# Minibinder design review: nucleic acid-binding protein

The target is a nucleic acid-binding protein, or possibly one domain of it: MDIYVDASTLIALGTVGELELLLNFDGNVVVPTAVLEEVTTEPARANVDSLLEREDARRSGDRDSFSKYREKAQQILGEESPSGDVVLIETVLWKRDIDTEIAIVSDDRRVRTVAEGLGATVTGTVGVVVRAVHEGLDPSEAKDLIRRIDSRGLHMTGELRETAYRLIDETAKE

The starting minibinder is: SKKKASEKIEKIEDLLDELENGDGDKEESLKEAEEIFAELVKKNPDAKNPIKIAEELIKDFKSL

Structure prediction before any mutation:
């Protein structure tokens, strides 16, 4: 199952140098060109470029022939231009038409709700960190990572941060 | 079956993405993609959505 990642997640993990945590999921990490173009800050962009050199990560090009899916995604999201989020939903739509499983990593509530409603598997930045704990990341290190992500750009609500700490502890006991 | 049709489309998609990332040879990758497409149509002639999506991927392939 390919894993498509939004720009905010790439910025959050890329800024703190932890993009490799995305590789804990089964499948290839895919970054559409439209999403990559929204990653304009350093060091996040340099770290995404390094991630894309790996065999289990790739950039996907624009699907110029898929204009009907793109227009539908724009309509669903209420967006006038083909943003990174539009391309994620475009991809969910055509993958659904061929019964192919897809995962979306996004912290945008609207994107997650739409993608899940269209049949995609969805998670967010917290879910990436929790998966890493399941794969052996130390719970103390994972909580430190949550604090670094929060302090350096993602700006988590207190509720989300407390949920992350609880999930880290629960996952570590499994 | 449907799993085999989607597997063929995923392989065409992978070939396209590899070429867009600077890996492989366009002529060889396109030939392989067209062979996969021909097999998809042969074994799944009534699978309109898979065939249409594979056609669109090959069209984008040729525009590279």
């Amino acid at each position: 199952m390919d894993i498509y990642v939004d720009a905010s997640t790439l910025i959050a993990l890329g800024t703190v140098g932890e993009l490799e945590l995305l590789l804990n999921f089964d499948g290839n990490v895919v970054v559409p060109t439209a999403v990559l173009e929204e990653v304009t800050t350093e060091p996040a962009r340099a770290n995404v470029d390094s991630l894309l050199e790996r065999e289990d990560a790739r950039r996907s090009g624009d699907r110029d022939s898929f204009s009907k899916y793109r227009e539908k995604a724009q309509q669903i999201l209420g967006e006038e231009s083909p943003s990174g989020d539009v391309v994620l939903i475009e991809t969910v739509l055509w993958k659904r038409d061929i019964d192919t499983e897809i995962a979306i990593v996004s912290d945008d509530r609207r994107v997650r709700t739409v993608a899940e409603g269209l049949g995609a598997t969805v998670t967010g930045t917290v879910g990436v960190v929790v998966r890493a704990v399941h794969e052996g990341l130390d719970p103390s290190e994972a909580k430190d990572l949550i604090r670094r992500i929060d302090s350096r750009g993602l700006h988590m609500t207190g509720e989300l941060r407390e949920t992350a700490y609880r999930l880290i502890d629960e996952t570590a006991k499994e | 079956s449907k799993k085999k049709a989607s597997e063929k489309i995923e392989k065409i998609e992978d070939l396209l993405d590899e070429l867009e990332n600077g890996d492989g040879d366009k002529e060889e990758s396109l030939k392989e993609a067209e062979e996969i497409f021909a097999e998809l149509v042969k074994k799944n002639p009534d699978a309109k959505n898979p065939i249409k999506i594979a056609e669109e991927l090959i069209k984008d392939f040729k525009s590279l």

All structures and binding effects described here are predicted by computation, and none is measured in a laboratory.

## The W94 surface and its basic neighbours

The first variant is N21→E/I53→R. Binder N21 hydrogen-bonds to the backbone of target R59, while binder I53 rests against target F66, W94 and I98. From what the model says, the pair likely diminishes binding greatly, and the starting design remains the running best. No reliable bound arrangement emerges. A charged arginine plausibly suits that hydrophobic surface poorly, though the substitution at 21 may contribute.

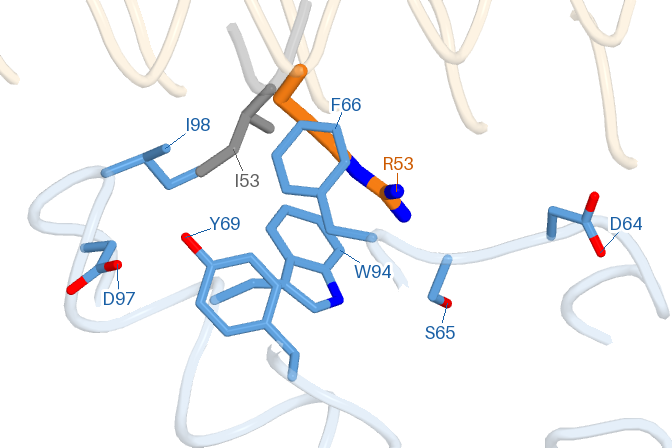
I53→R is shown near target F66, W94 and I98, with the old side chain in gray, the new one in orange and target residues in blue. The close-ups each come from a single predicted structure, whose polar contacts are dashed; the description keeps to bonds found in a majority of the models.

In E13→R/L57→Y, the original glutamate forms salt bridges with target R58, R63 and K95, hydrogen-bonds to Y4 and touches W94, with the like-charged D2 nearby. The leucine lies against target R63 and F66. Set against the running best, the variant's predicted affinity comes out far behind. The model cannot place it with confidence. Reversing a charge amid basic residues is a likely cause, but the tyrosine is not tested separately.

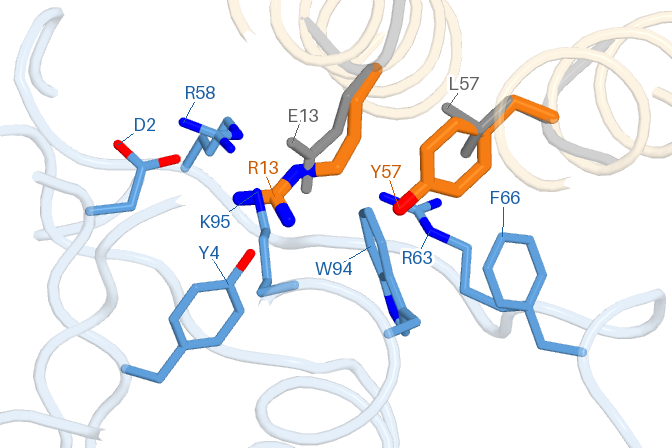
E13→R/L57→Y is laid onto the earlier pose, among target R58, R63, F66, W94 and K95.

E13→F/N21→E replaces the same salt-bridging glutamate, along with the asparagine that bonds to the target's R59 backbone. Predicted affinity goes down sharply, and the binding mode is again uncertain. Phenylalanine could in principle pack with target W94, but it cannot balance the surrounding positive charges. That may explain the loss, although N21→E remains a possible contributor.

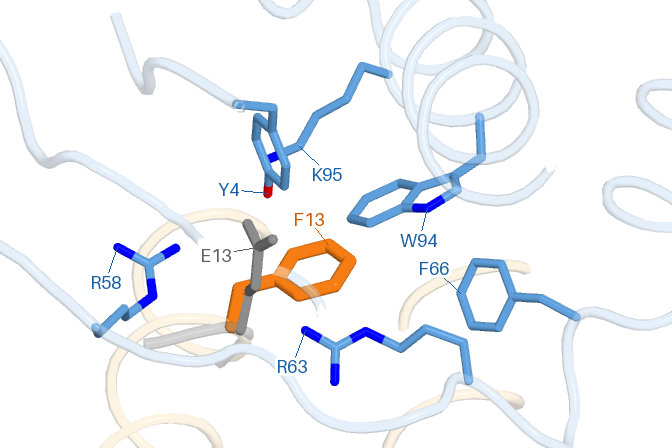
E13→F is laid onto the earlier pose, beside target R58, R63, W94 and K95.

D17→L/I53→L alters an aspartate that touches target R58 and S60 and pairs with R58 and R63, plus the isoleucine on target F66, W94 and I98. Following these substitutions, the modelled complex shows impaired binding. Binder L17 keeps the packing but has no salt bridges, and binder E13 loses its links to target Y4, R58 and R63. Binder L53 trades target W94 for Y69. New contacts from binder S6, L16 and N21 apparently do not make up for the thinner charge network or the shifted packing.

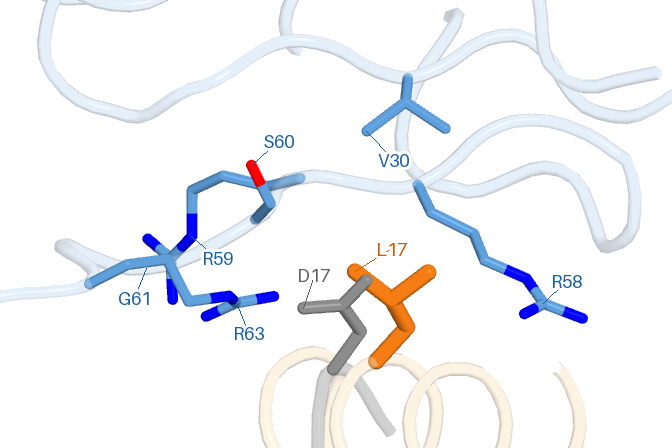
D17→L is shown with target R58, S60 and R63.

E55→R/L57→F changes a glutamate with no steady target contact and the leucine on target R63 and F66. The model indicates that this likely enhances binding greatly, and the variant becomes the running best. Binder F57 retains the leucine's partners and also reaches target W94. Elsewhere, binder N49 gains a hydrogen bond to the target's D97 backbone, K52 is no longer near the like-charged target K68, and E20 loses its salt bridge to target R63. Fuller aromatic packing is the likeliest explanation, though an indirect effect of binder R55 cannot be excluded.

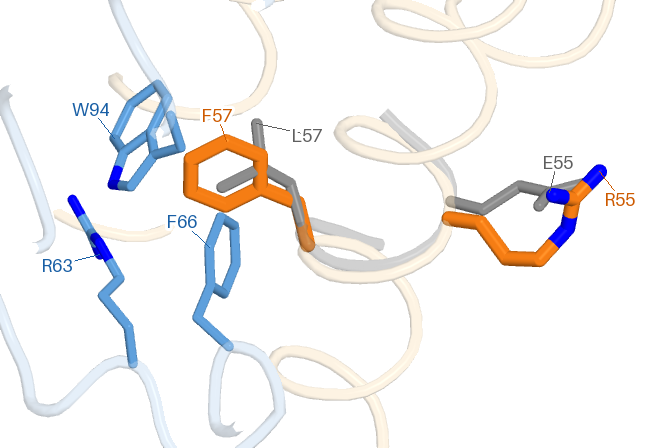
E55→R/L57→F is shown with target R63, F66 and W94.

In L16→W/D17→E, the leucine only grazes target R63, while the aspartate pairs with target R58 and R63. The computed affinity comes out far behind that of the running best, with no dependable pose. Because the charge is preserved, the trouble may be geometric, arising from tryptophan's bulk, glutamate's extra length or both.

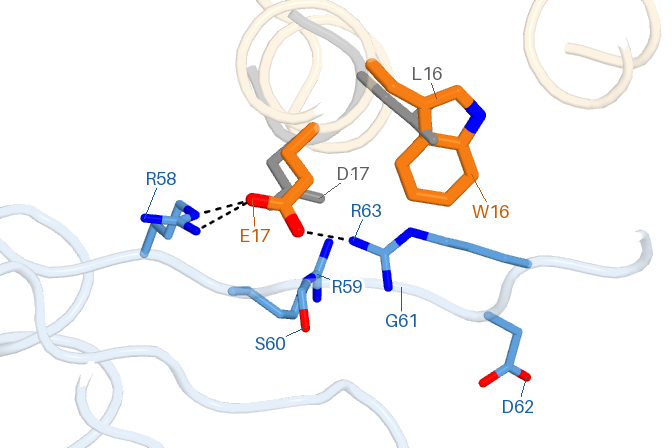
L16→W/D17→E is shown along target residues R58 to R63.

## Around I98, S65 and the R59 edge

P50→Y/E56→L replaces a proline that touches target I98 and a glutamate lying against target S65 and F66. Predicted affinity goes up, and both substitutions join the running best. Binder Y50 still packs against target I98 and adds hydrogen bonds to its backbone and to D99, while binder L56 extends its packing to target Y69. Binder S6 also bonds to the I98 backbone, and E20 regains its salt bridge with target R63. Either substitution could help, since tyrosine offers both a ring and a polar tip, and leucine suits aromatic neighbours.

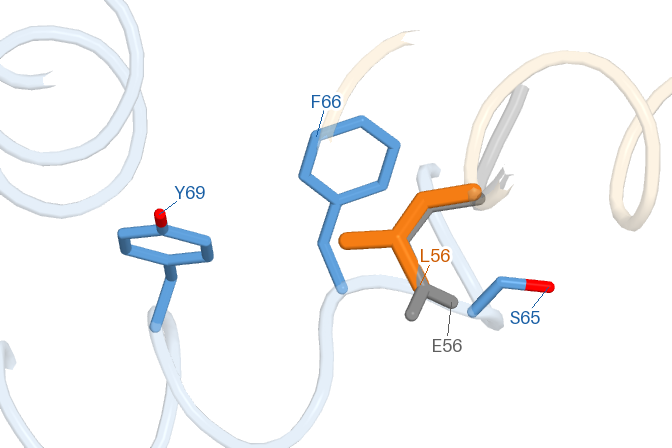
E56→L is shown with target S65, F66 and Y69.

Y50→A removes that tyrosine's ring and hydroxyl from beside target I98 and D99. Following this single substitution, the complex shows severely impaired binding in the prediction, and no clear pose remains. Alanine is probably too small to cover I98. Lost hydrogen bonds are unlikely to be the whole explanation, because the earlier proline supports a pose without them.

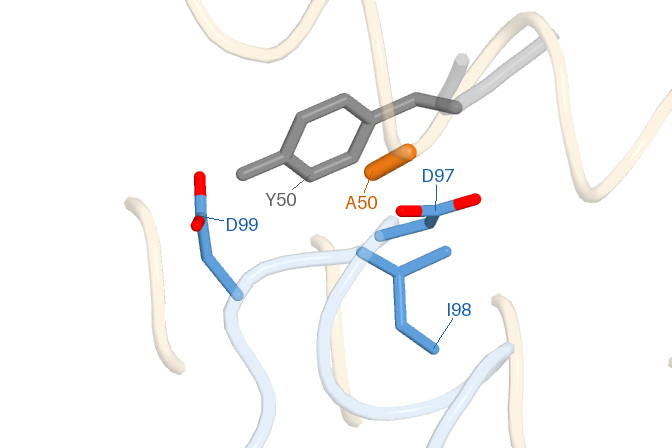
Y50→A is shown with target D97, I98 and D99.

In K52→A/I53→W, the lysine hydrogen-bonds to target Y69 and pairs with D97, and the isoleucine sits among target F66, Y69, W94 and I98. According to the model, the pair likely weakens binding greatly, leaving the binder's placement unresolved. Tryptophan may be too large for the space that isoleucine fills, and losing the lysine's polar contacts could add to the cost.

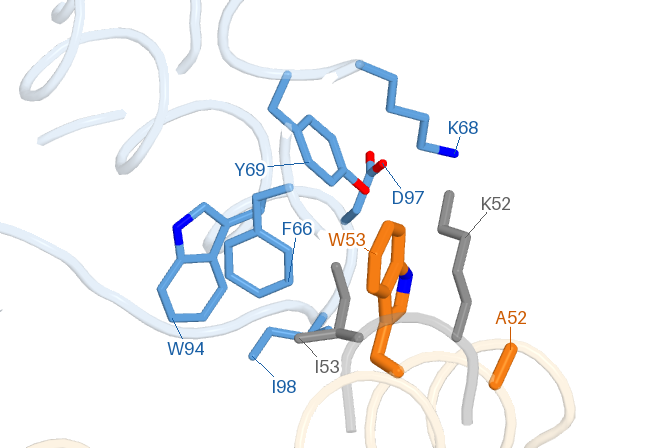
K52→A/I53→W is shown among target F66, Y69, W94, D97 and I98.

E20→K/Y50→I replaces a glutamate that hydrogen-bonds to target R59 and G61 and pairs with R63, together with the tyrosine at target I98 and D99. Against the running best, modelled affinity comes out far behind. Binder K20 bonds to the target's D62 backbone instead, and I50 keeps only the packing against target I98. Binder S6, D17 and N21 also lose contacts. Both ends of the interface appear to loosen, so neither substitution can take the blame alone.

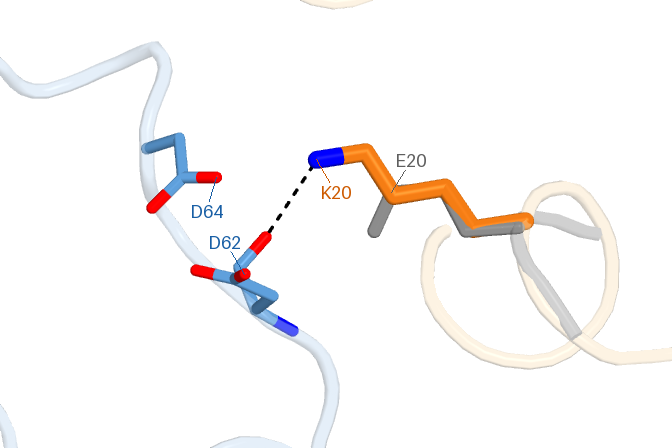
E20→K is shown near target D62 and D64, with the old binder laid onto the new pose.

E13→D/K59→S shortens both the glutamate that bridges target R58, R63 and K95 and a lysine that touches target S65. Predicted affinity drops steeply, and the model settles on no trustworthy complex. Aspartate keeps the charge, which suggests that reach also matters at position 13, although the serine may share responsibility.

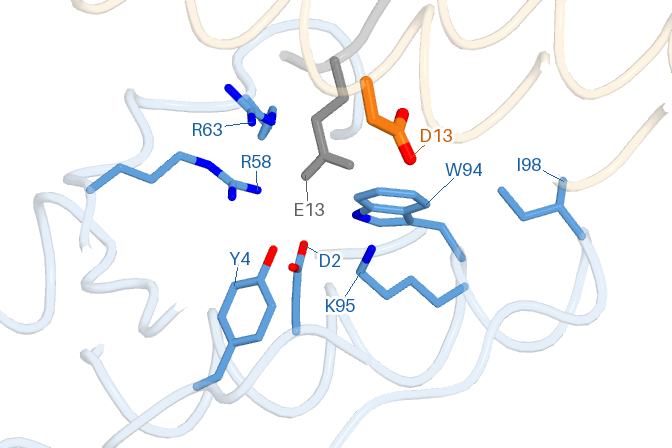
E13→D is laid onto the earlier pose, near target R58, R63, W94 and K95.

E10→L changes a glutamate that only brushes target T100. After this substitution, the computed complex shows improved binding, and L10 is carried forward in the running best. The leucine now packs against T100, with no other change in contacts. A nonpolar side chain probably makes better use of threonine's methyl group than a carboxylate does.

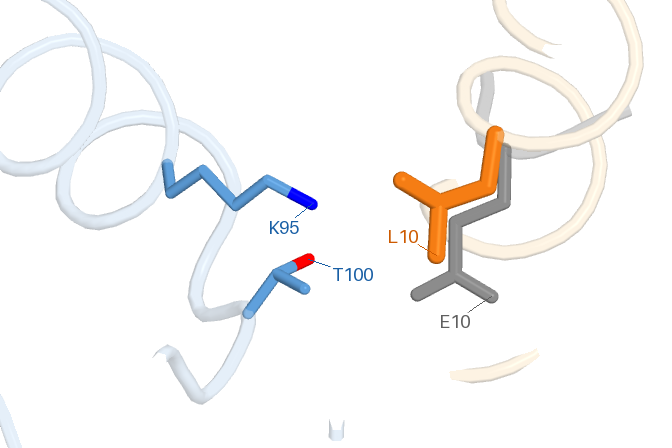
E10→L is shown with target K95 and T100.

## The S65 and F66 loop

In L56→R/F57→A, the leucine covers target S65, F66 and Y69, and the phenylalanine meets target R63, F66 and W94. From what the model says, the pair likely diminishes binding by a wide margin. No credible pose is found. Removing a ring while adding a charge next to it plausibly strips much of the hydrophobic cover from target F66.

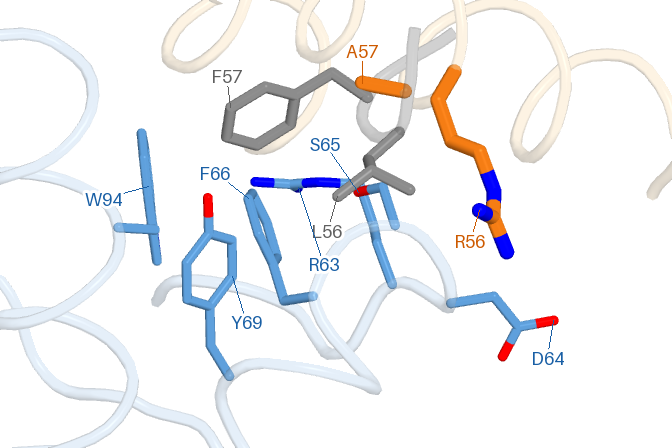
L56→R/F57→A is shown with target R63, S65, F66, Y69 and W94.

D60→A replaces an aspartate that lies against target R63 and S65 and hydrogen-bonds to both the backbone and side chain of S65. Its expected affinity comes out far behind the running best, and its placement is uncertain. This lone substitution shows that the prediction depends on binder D60, probably because the carboxylate anchors the loop through bonds that alanine's side chain cannot make.

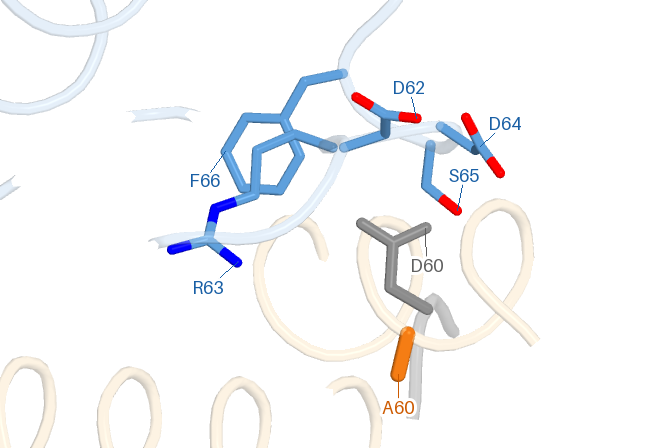
D60→A is laid onto the earlier pose, beside target R63, D64 and S65.

N49→F/L56→V changes an asparagine resting on target D97 and the leucine on target S65, F66 and Y69. Predicted affinity goes down greatly, without a reliable structure to explain why. Phenylalanine may be a poor neighbour for the acidic D97, while valine has less reach than leucine and is less favorable in a helix.

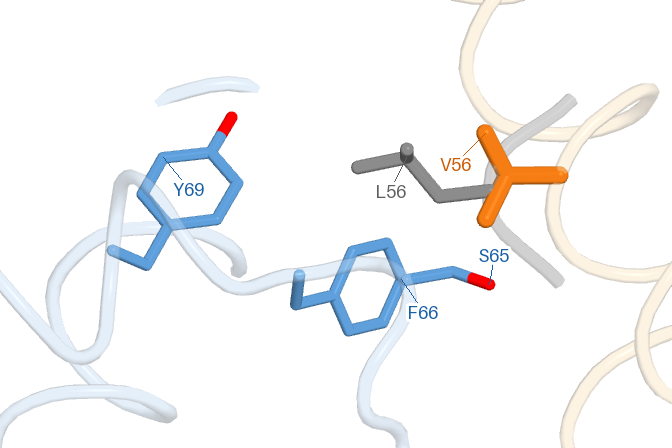
L56→V is shown with target S65, F66 and Y69.

D60→W puts a large aromatic group in place of the aspartate bonded to target S65. With this substitution, the modelled complex shows heavily impaired binding and no well-defined pose. Since alanine and tryptophan fare alike, the missing carboxylate is the simplest shared explanation, though tryptophan may also crowd the loop.

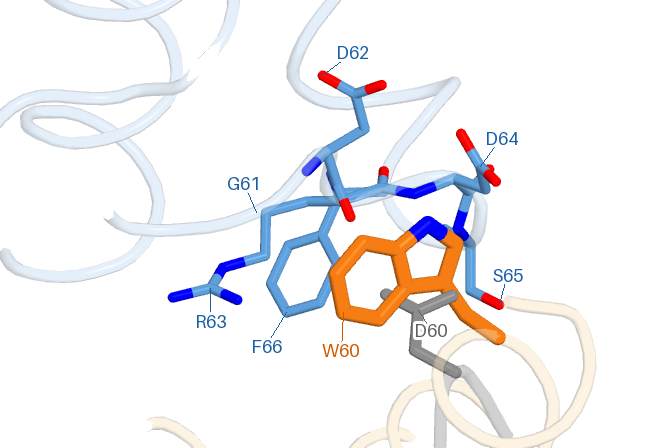
D60→W is laid onto the earlier pose, along target residues G61 to F66.

## Polar contacts near R58, R59 and D97

D17→N/Y50→R replaces the aspartate paired with target R58 and R63 and the tyrosine bonded to target I98 and D99. The model suggests that this likely reduces binding greatly. Binder R50 keeps the I98 contacts and forms a salt bridge with D99. Binder N17 keeps its packing and hydrogen-bonds to target R63, but neither it nor E13 now forms salt bridges with target R58 or R63. Binder N21 loses a hydrogen bond to target R59, while L16 gains contact with target R63. The resemblance to the variant containing D17→L suggests that the charge at 17 supports the wider network, though neither variant isolates it.

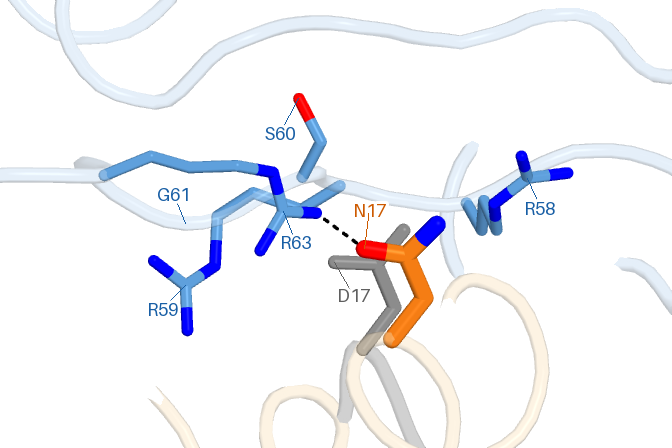
D17→N is shown with target R58, S60 and R63.

N49→K changes only the asparagine that rests on target D97. Set against the running best, predicted affinity comes out about even, and the substitution is not kept. Binder K49 forms a salt bridge with D97, which binder I53 now touches too, but binder K52 loses its bonds to target D97 and Y69. One lysine seems simply to take over from the other.

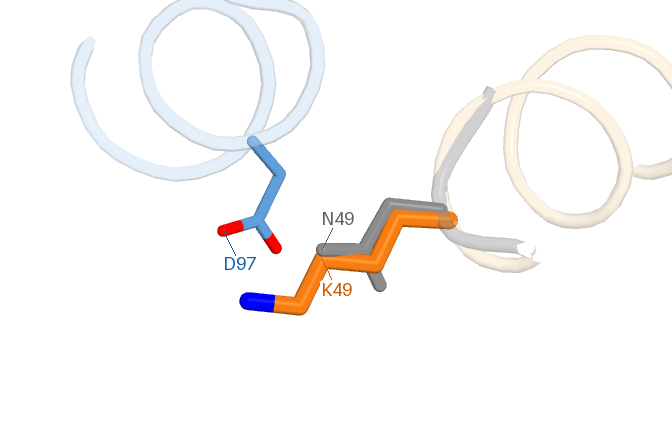
N49→K is shown with target D97.

E20→D shortens the glutamate that bonds through its backbone to target R59, hydrogen-bonds to the G61 backbone and pairs with R63. Predicted affinity stays about the same, and the running best retains E20. Binder D20 preserves the backbone bond and exchanges the other contacts for a salt bridge with target R59. This edge apparently accommodates either acid because each can reach an arginine.

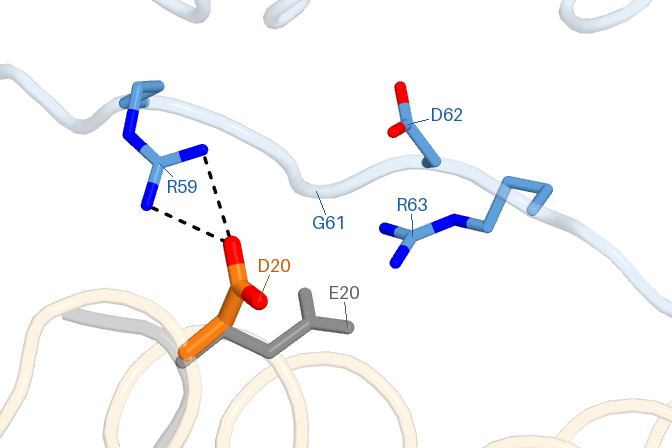
E20→D is shown with target R59, G61 and R63.

## The whole interface

The best design overall carries E10→L/P50→Y/E55→R/E56→L/L57→F. Its interface is confidently modelled, and it is predicted to bind far better than the starting design.

Its sequence is: SKKKASEKILKIEDLLDELENGDGDKEESLKEAEEIFAELVKKNPDAKNYIKIARLFIKDFKSL

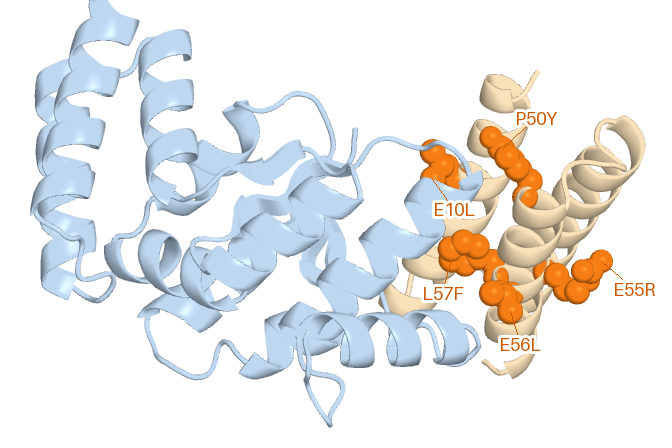
The whole complex is shown with the target in pale blue, the binder in pale orange and the side chains that differ from the start as orange spheres.

On the binder's first helix, the predictions favor acidic side chains facing target R58, R63 and K95. That means glutamate at 13, aspartate at 17 and either acid at 20. Every variant that changes charge or length at 13 or 17 fares worse, although each also carries a second substitution. Leucine at 10, against target T100, brings a predicted gain on its own.

On the third helix, they favor closely fitted hydrophobic groups over target F66, Y69, W94 and I98, namely isoleucine at 53, leucine at 56 and phenylalanine at 57. Hydrogen-bonding residues flank this patch, with binder Y50 at target I98 and D99, and binder D60 at target S65. Single substitutions support both flanking positions, whereas the evidence for the patch comes from pairs. Binder position 49 accepts asparagine or lysine, and R55 has no demonstrated role at the interface.

The predictions argue against trimming binder Y50 to alanine or giving up the carboxylate of D60. Less directly, they also discourage positive charge at 13, 20, 53 or 56, tryptophan at 16 or 53, and smaller side chains at 56 or 57. A new salt bridge is expected to add little when it displaces one already there.